# Antibody side chains against a polar site on an Acidithiobacillus ferredoxin

This site on the 4Fe-4S iron-sulfur binding ferredoxin from Acidithiobacillus posed a familiar chemical problem. It was rich in lysine, arginine, histidine and amide side chains, and burying such groups means replacing the water around them. All structures and binding effects here were computed, and none was tested experimentally.

Target sequence: MGANDDMDPLLKPQTPMHEQERTPEFTEATAPKGLQHNHRVKAGVWGRLTVLEGALRYCLEDGSGRHWVLRADDSVWIPPDVPHRVEFMGPTRFYLSFWH

Starting antibody Fv: VH: EVQLVESGGGLVQPGRSLRLSCTASGFTFSSYIMSWVRQAPGKGLEWVAEINTKSTNYHTEYAESVKGRFTISRDDSKSIVYLQMNSLRTEDTALYYCTRESYVDSPEGGLPYFIMDVWGKGTTVTVSS VL: DIQMTQSPSSVSASVGDRVTITCRASQSIKSFLNWYQQKPGKAPKLLIYAASKLQSGVPSRFSGSGSGTDFTLTISSLQPEDFASYFCQQDYTATMTFGGGTKVEME

The two are predicted to dock like this:
């Protein structure tokens, strides 16, 4: 289920998207440090964060304080060039995918 | 002038506790990740712990060697970062540095880089019988 | 945790020499590698971040290169103030790790 489906339209794609790339699966121990601090997806690319096990909090760092808790089988769209971060809520397994 | 001053080091027996403090001045303390790095006599550097800002709900990370025994915390109103060290062992003997950790945005929107750009002079902890 | 293996552990050199120090990560850390200098009795000082980017105020005789697992710090012409210990450190994962250090000593 997309965690931002009932949210601001600017937080999800307005046109059909195609997955171009997918990261390896990460855990809270193997994830890049930068995912936990002011992360951005490059212009023209949408990210999608998918949780496989456990839970994490997806947080916008745009001053709004908006955040969503993602659990197993949840996913969220990451708009291009919007600062965000991930907080782990215990043992977590997840991956990112990138869409055009 | 940007400055970090550590205190609270001393000689203690194994199994005891100490609390280190680091007082910051000359910068907006609440906007920076704060860290502890230690250096045993004649040895290299070992990152110990870090604590993030209020926006992350003060997220913490620990080196495996101290996890469960050490607790990092901060008081933004006083510009102080703490390291509570419990169940001390002889291998915890070291000079403990307080550091400010800054990040540098990637110009192309990739992952940021993290640097320890300000260091204190350190406070010595000796754990010995 | 990512293990950082630094070599050599020490090097004897003279003023004017070219000095090369290497750092190897146990897994790819892309370009998330920093270099620090530490003089005796002093706190470490950042020299290079992102594998190759010079920190403000650092002399241009210092350079860094590499990506993935293998990284190099080069001092093109050693100066008297460069006799010190040098440490690499990865900032790719949340549990940051340092290399064991390289001591650059006067021959």
């Amino acid at each position: 289920m997309g965690a931002n489906d009932d949210m601001d339209p600017l937080l999800k794609p307005q046109t059909p998207m195609h997955e171009q790339e997918r990261t390896p699966e990460f855990t809270e121990a193997t994830a890049p440090k930068g995912l936990q601090h002011n992360h951005r997806v490059k212009a023209g690319v949408w990210g999608r964060l998918t949780v496989l096990e456990g839970a994490l909090r997806y947080c916008l760092e745009d001053g709004s304080g908006r955040h969503w808790v993602l659990r197993a089988d949840d996913s969220v769209w990451i708009p291009p060039d919007v600062p965000h971060r991930v907080e782990f809520m215990g043992p977590t397994r997840f991956y990112l995918s990138f869409w055009h | 002038e940007v400055q970090l001053v550590e205190s609270g080091g001393g000689l203690v027996q194994p199994g005891r506790s100490l609390r280190l403090s680091c007082t910051a001045s000359g910068f907006t303390f609440s906007s920076y990740i704060m860290s502890w790095v230690r250096q045993a006599p004649g040895k290299g550097l070992e990152w110990v712990a870090e604590i993030n800002t209020k926006s992350t709900n003060y997220h913490t990370e620990y080196a495996e060697s101290v996890k469960g025994r050490f607790t990092i915390s901060r008081d933004d109103s006083k510009s102080i970062v703490y390291l509570q060290m419990n169940s001390l062992r002889t291998e915890d003997t070291a000079l403990y540095y307080c550091t400010r950790e800054s990040y540098v945005d990637s110009p192309e929107g990739g992952l940021p880089y993290f640097i320890m750009d300000v260091w204190g002079k350190g406070t010595t902890v000796t754990v010995s019988s | 945790d990512i293990q950082m293996t630094q070599s050599p552990s020490s090097v004897s050199a003279s003023v004017g020499d070219r000095v090369t120090i290497t750092c190897r990560a146990s897994q790819s850390i892309k370009s998330f590698l920093n270099w620090y200098q530490q003089k005796p009795g002093k706190a470490p000082k950042l020299l290079i971040y992102a594998a190759s980017k010079l920190q403000s105020g650092v002399p241009s005789r210092f350079s860094g290169s590499g990506s993935g697992t293998d990284f190099t710090l080069t001092i093109s012409s050693l100066q008297p103030e460069d006799f010190a210990s040098y440490f690499c450190q990865q900032d790719y994962t949340a549990t940051m790790t340092f290399g064991g250090g390289t001591k650059v000593e006067m021959e």

Numbering runs sequentially along each chain, with no antibody scheme. Initially, target Lys33 formed salt bridges with heavy-chain Glu50 and Glu101. CDR-H3 and CDR-L3 packed around it, while CDR-H2 reached target Gln36, His37 and Arg85.

## 1. Heavy-chain Ser55 and Asp105

For the mutant with tyrosine in place of heavy-chain Ser55 and histidine in place of Asp105, predicted affinity declined from the starting design. Ser55 in CDR-H2 had made a backbone hydrogen bond to target Arg85, and Asp105 in CDR-H3 had grazed target Asn38. No reliable pose emerged to explain the loss.

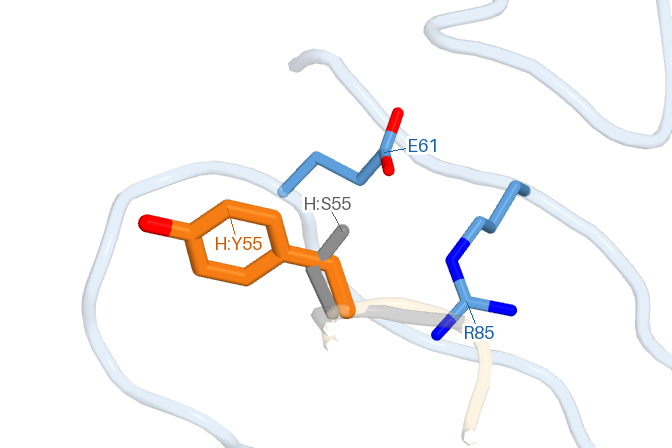
Tyrosine in place of heavy-chain Ser55, overlaid on the earlier pose, with the old side chain gray, the new one orange, and target Glu61 and Arg85 blue. Dashes in these pictures mark polar contacts in a single prediction; the discussion ignores those that don't recur across predictions.

## 2. Heavy-chain Thr56

With arginine in place of heavy-chain Thr56, the binder far outperformed the starting design in the predictions and became the current lead. Threonine had rested against target Arg85. Arginine kept that contact despite the like charge, packed against target His37, hydrogen-bonded to its backbone and formed a salt bridge with target Glu61. Heavy-chain Gly110 also gained a backbone-to-backbone hydrogen bond with target Arg40, and heavy-chain Pro112 met target Asn38. These additions plausibly outweighed the repulsion.

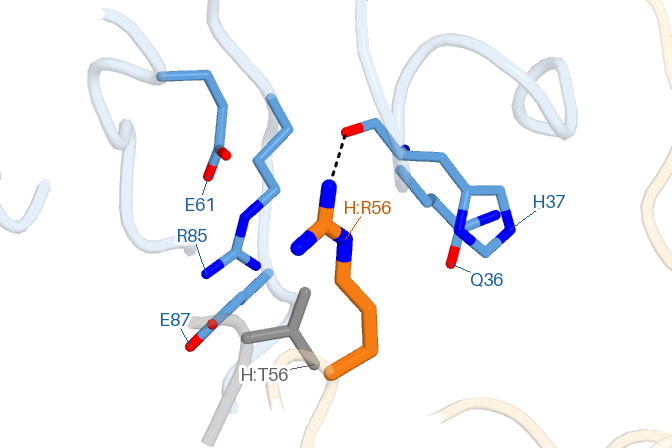
Arginine in place of heavy-chain Thr56, with target His37, Glu61 and Arg85.

## 3. Light-chain Ala94

My read on lysine in place of light-chain Ala94 was probably no real difference in predicted affinity, so alanine stayed. This CDR-L3 residue had brushed target Ala31, Lys33 and Gln36. Lysine merely skimmed target Glu28, Ala29 and Lys33, forming no salt bridge.

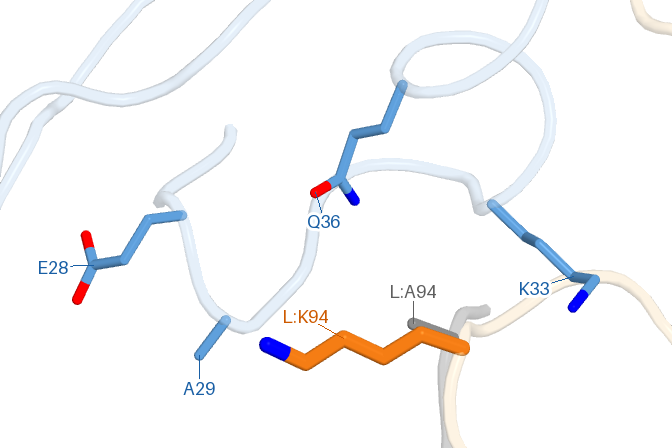
Lysine in place of light-chain Ala94, with target Glu28, Ala29 and Lys33.

## 4. Heavy-chain Asn52 and Ser55

For serine in place of heavy-chain Asn52 plus tyrosine in place of Ser55, modelled affinity fell below the current lead's. The shorter serine lost the hydrogen bond to target His37. Tyrosine bonded to target Glu61, while heavy-chain Arg56 lost its salt bridge there, suggesting competition for one partner. Either change could have been responsible.

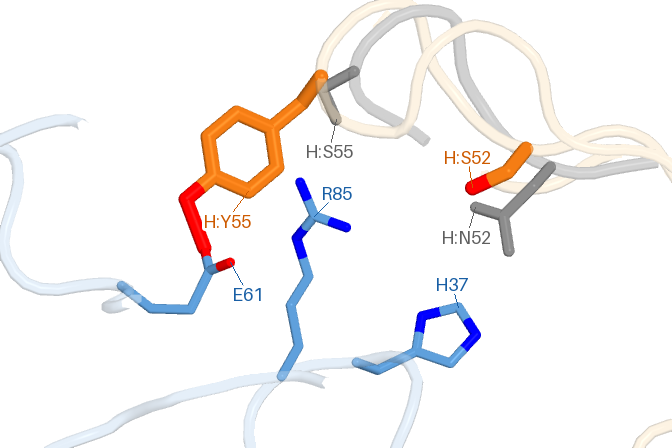
Serine in place of heavy-chain Asn52 and tyrosine in place of Ser55, with target His37, Glu61 and Arg85.

## 5. Heavy-chain Glu50

With aspartate in place of heavy-chain Glu50, the binder was predicted to roughly match the current lead, which was retained. The shorter CDR-H2 acid still paired with target Lys33, which apparently sufficed even though heavy-chain Asn52 lost its bond to target His37.

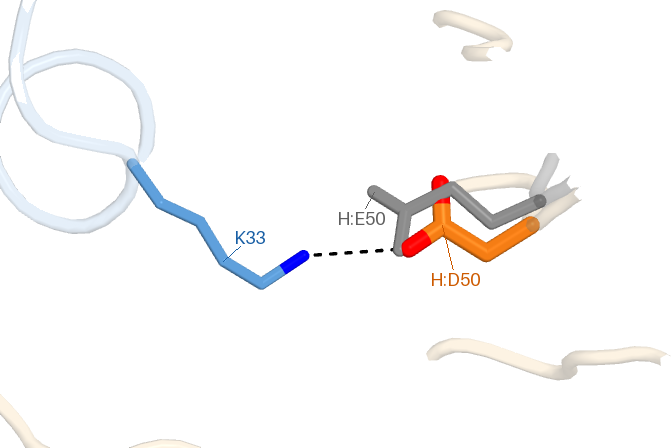
Aspartate in place of heavy-chain Glu50, with target Lys33.

## 6. Heavy-chain Arg56

I read glycine in place of heavy-chain Arg56 as a probable large loss in computed affinity. Removing the side chain erased its contacts with target His37 and Glu61. The more distant CDR-H3 contacts gained in mutant 2 vanished too, suggesting that this position influenced how the whole antibody sat.

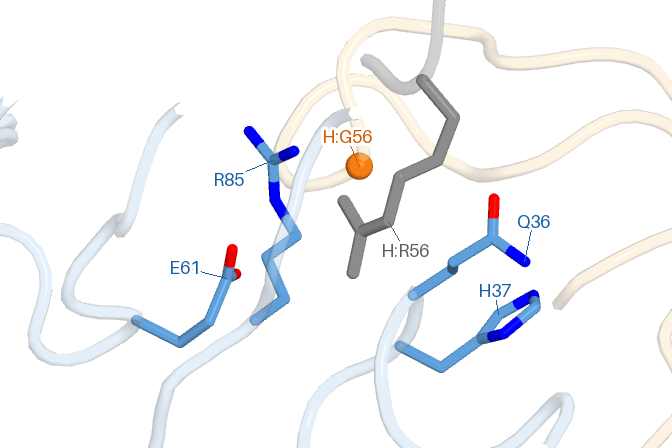
Glycine in place of heavy-chain Arg56, with target His37, Glu61 and Arg85.

## 7. Heavy-chain Tyr103 and Gly109

For valine in place of heavy-chain Tyr103 with proline in place of Gly109, predicted affinity dropped sharply. In the current lead, these CDR-H3 residues only grazed target Asn38 and Arg40, respectively. Proline may have restricted the loop's backbone, but the mutant had no dependable pose to check.

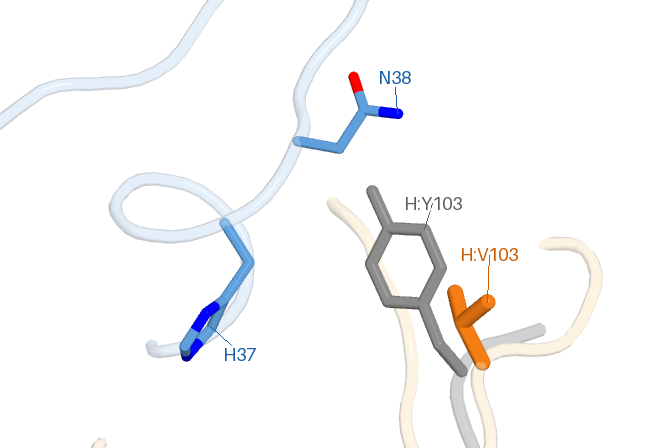
Valine in place of heavy-chain Tyr103, overlaid on the earlier pose, with target His37 and Asn38.

## 8. Heavy-chain Glu50 and Leu111

With leucine in place of heavy-chain Glu50 and tryptophan in place of Leu111, the binder was predicted to fall far short of the current lead. Glu50 had paired with target Lys33, and Leu111 had nestled among target Pro32, Gly34, Leu35 and His39. The complex could not be modelled confidently, leaving a lost charge partner and crowding as possible causes.

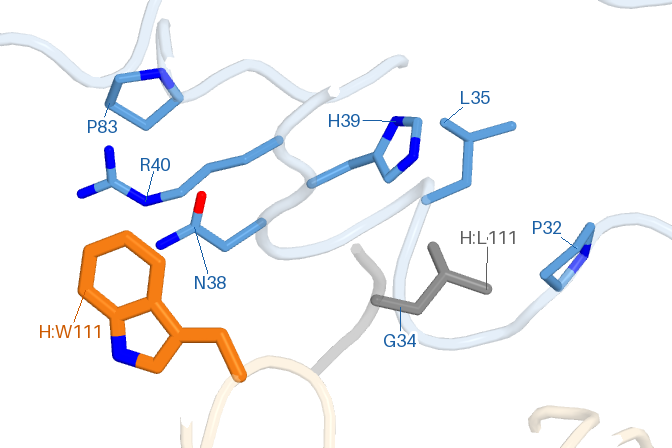
Tryptophan in place of heavy-chain Leu111, overlaid on the earlier pose, with target Pro32, Gly34, Leu35 and His39.

## 9. Heavy-chain Gly109

Tyrosine in place of heavy-chain Gly109 looked like a loss in predicted affinity. Both residues made only glancing contact with target Arg40, but neighboring heavy-chain Gly110 lost its backbone bond to that arginine. Glycine's flexibility probably helped align the bond.

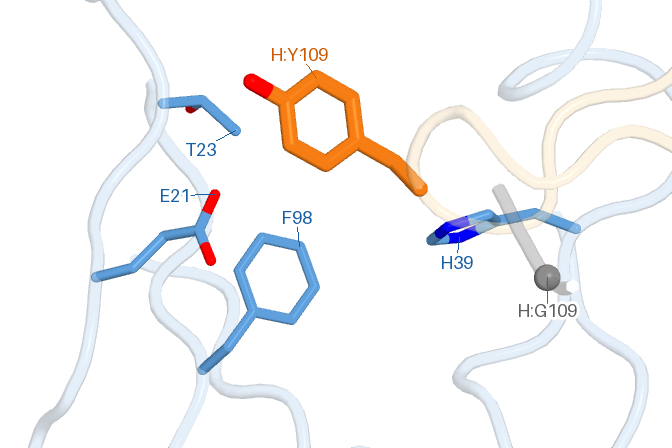
Tyrosine in place of heavy-chain Gly109, with the old binder overlaid on the new pose and target Glu21, Thr23, His39 and Phe98.

## 10. Heavy-chain Glu50 and Tyr103

For aspartate in place of heavy-chain Glu50 plus valine in place of Tyr103, predicted affinity improved, and this mutant became the current lead. Aspartate kept the salt bridge to target Lys33, and valine packed against target His37, although heavy-chain Asn52 again lost its hydrogen bond. Since aspartate alone had been neutral, the compact valine probably helped, by itself or in combination. That also cast suspicion on the proline in mutant 7.

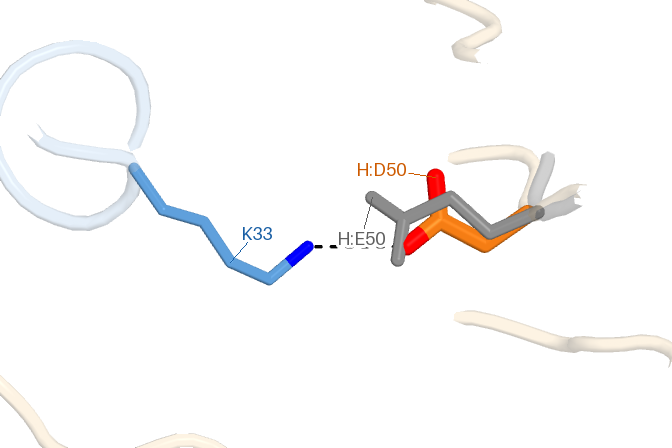
Aspartate in place of heavy-chain Glu50, with target Lys33.

## 11. Heavy-chain Arg56

With asparagine in place of heavy-chain Arg56, the binder outperformed the current lead in the predictions and replaced it. Arginine's contacts gave way to a hydrogen bond with the backbone of target Gln36. Heavy-chain Asn52 regained its bond to target His37, and heavy-chain Ile33 packed against that histidine. The neutral amide may have preserved a backbone anchor while relieving repulsion from target Arg85.

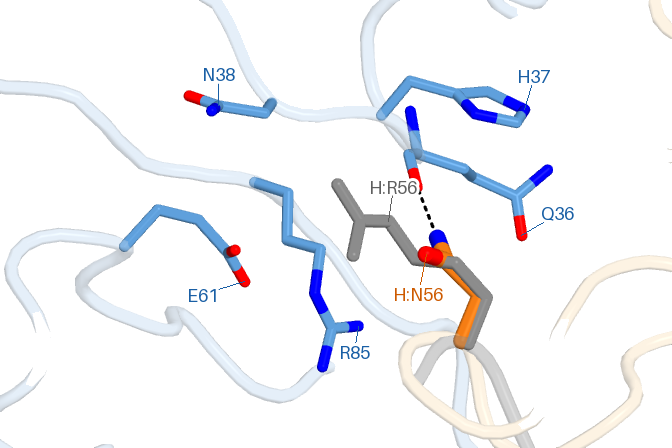
Asparagine in place of heavy-chain Arg56, with target Gln36, His37 and Arg85.

## 12. Heavy-chain Asn52

My read on serine in place of heavy-chain Asn52 was probably a large loss in modelled affinity. Serine seemed too short to keep the hydrogen bond to target His37. Mutants 5 and 10 had tolerated losing that bond, however, so it did not fully explain the drop.

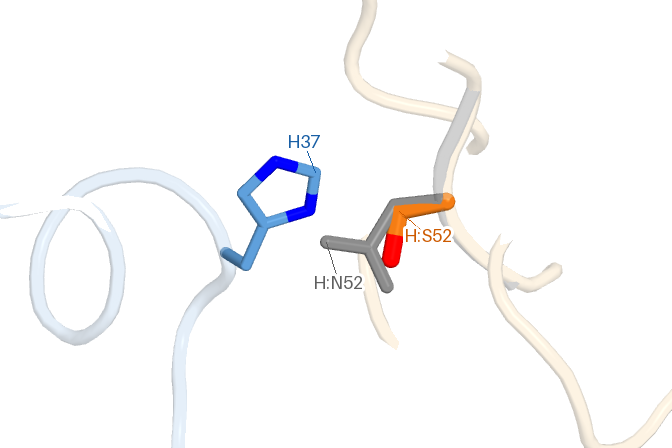
Serine in place of heavy-chain Asn52, with the old binder overlaid on the new pose and target His37.

## 13. Heavy-chain Pro112 and light-chain Ala94

For histidine in place of heavy-chain Pro112 with glutamate in place of light-chain Ala94, expected affinity declined steeply. Proline had lain against target Gly34, perhaps also stiffening CDR-H3, whereas alanine had hardly touched the target. No trustworthy pose resulted, and the two effects could not be separated.

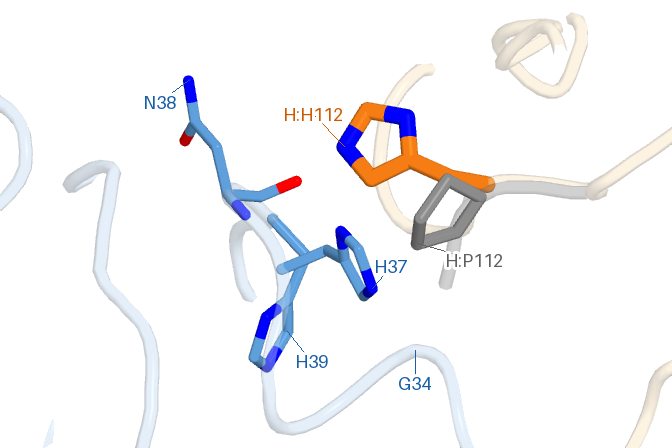
Histidine in place of heavy-chain Pro112, overlaid on the earlier pose, with target Gly34, His37, Asn38 and His39.

## 14. Heavy-chain Ser55 and Phe114

With leucine in place of heavy-chain Ser55 and asparagine in place of Phe114, the binder was predicted to trail the current lead badly. Leucine kept the backbone bond to target Arg85. Phenylalanine had covered target Lys33, Gly34 and His37, whereas asparagine touched Lys33 and bonded to the Gly34 backbone. The pose shifted, and despite some new contacts, the hydrogen bonds to target His37 and from heavy-chain Gly110 broke. I suspected the missing ring, though neither change was tested alone.

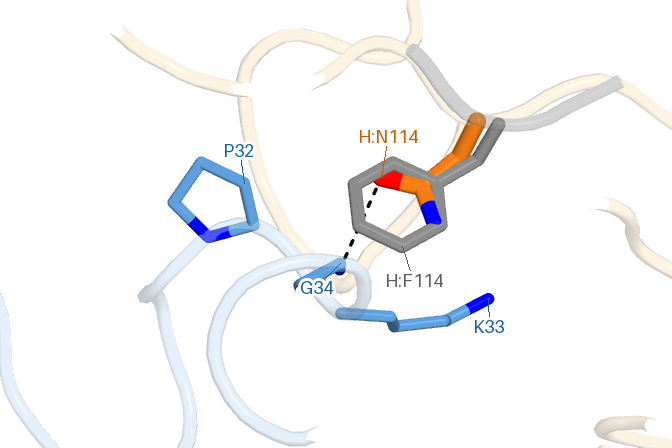
Asparagine in place of heavy-chain Phe114, with the old binder overlaid on the new pose and target Pro32, Lys33 and Gly34.

## 15. Heavy-chain Gly110

I read valine in place of heavy-chain Gly110 as a likely loss in predicted affinity. The backbone bond with target Arg40 disappeared, leaving faint contact with target His39 and Arg40. Branched valine probably disfavored the required backbone shape, and a new bond from heavy-chain His59 to target Gln36 apparently could not compensate.

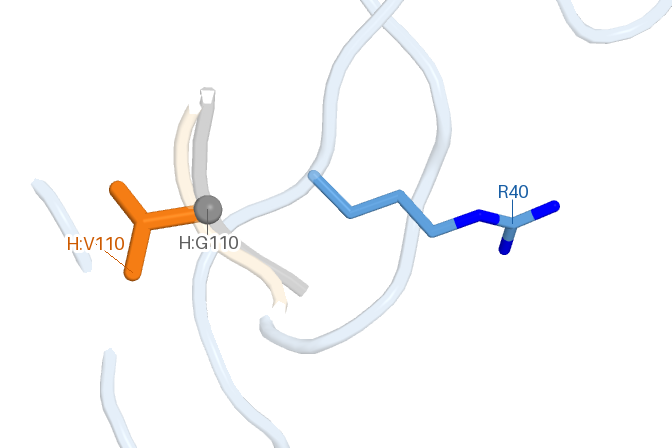
Valine in place of heavy-chain Gly110, with target Arg40.

## 16. Heavy-chain Asn57 and Gly109

For histidine in place of heavy-chain Asn57 plus aspartate in place of Gly109, computed affinity fell a long way. Asn57 in CDR-H2 had hydrogen-bonded to target Glu87, and Gly109 had brushed target Arg40 and Lys42. Losing that bond or the loop's flexibility could have mattered, but no credible pose was available to tell.

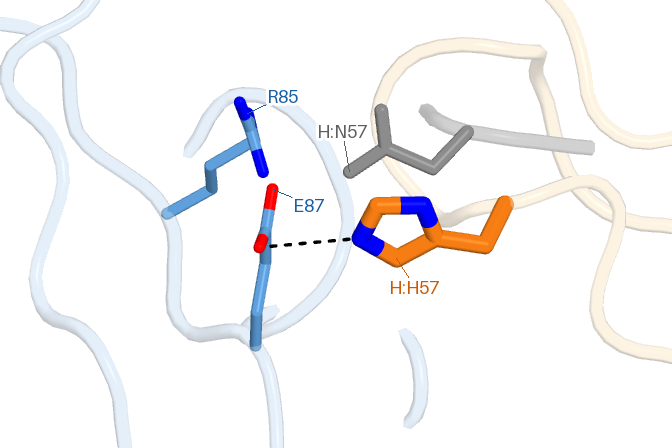
Histidine in place of heavy-chain Asn57, with target Arg85 and Glu87.

## What the predictions favored

The best design was mutant 11, predicted to bind far better than the start, with a confidently modelled interface. Its heavy chain carried aspartate in place of Glu50, asparagine in place of Thr56 and valine in place of Tyr103.

Final sequence: VH: EVQLVESGGGLVQPGRSLRLSCTASGFTFSSYIMSWVRQAPGKGLEWVADINTKSNNYHTEYAESVKGRFTISRDDSKSIVYLQMNSLRTEDTALYYCTRESVVDSPEGGLPYFIMDVWGKGTTVTVSS VL: DIQMTQSPSSVSASVGDRVTITCRASQSIKSFLNWYQQKPGKAPKLLIYAASKLQSGVPSRFSGSGSGTDFTLTISSLQPEDFASYFCQQDYTATMTFGGGTKVEME

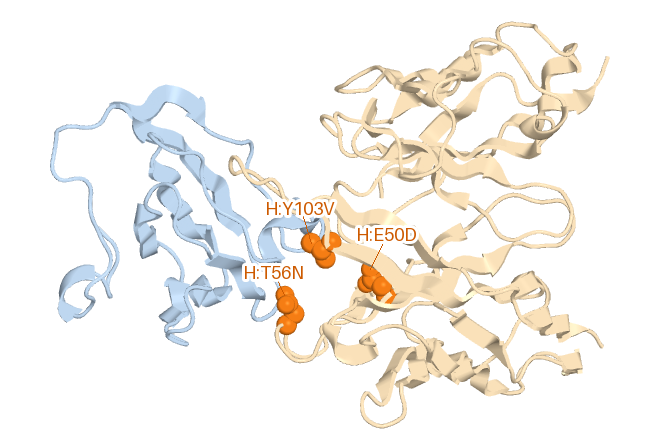
The final complex, with the target pale blue, the binder pale orange and side chains differing from the start as orange spheres.

The predictions favored surrounding target Lys33 with acids at heavy-chain positions 50 and 101, backed by packing from heavy-chain Phe114 and light-chain Tyr92 and Met96. Nonpolar heavy-chain Leu111 and Pro112 covered the surface around target Gly34, while heavy-chain Ile33 and a compact valine at 103 suited the region by target His37.

In CDR-H2, they favored small, neutral hydrogen-bonding residues: Asn52 for target His37, Ser55 for target Arg85, Asn56 for the target Gln36 backbone and Asn57 for target Glu87. In CDR-H3, they favored glycine at 109 and 110, probably to keep the backbone bond with target Arg40.

The single changes to avoid were shortening heavy-chain Asn52, stripping the side chain from position 56 and adding bulk at either glycine. Replacing heavy-chain Ser55, Asn57, Leu111, Pro112 or Phe114, or removing the acid at 50, also looked unfavorable, although that evidence came only from paired changes.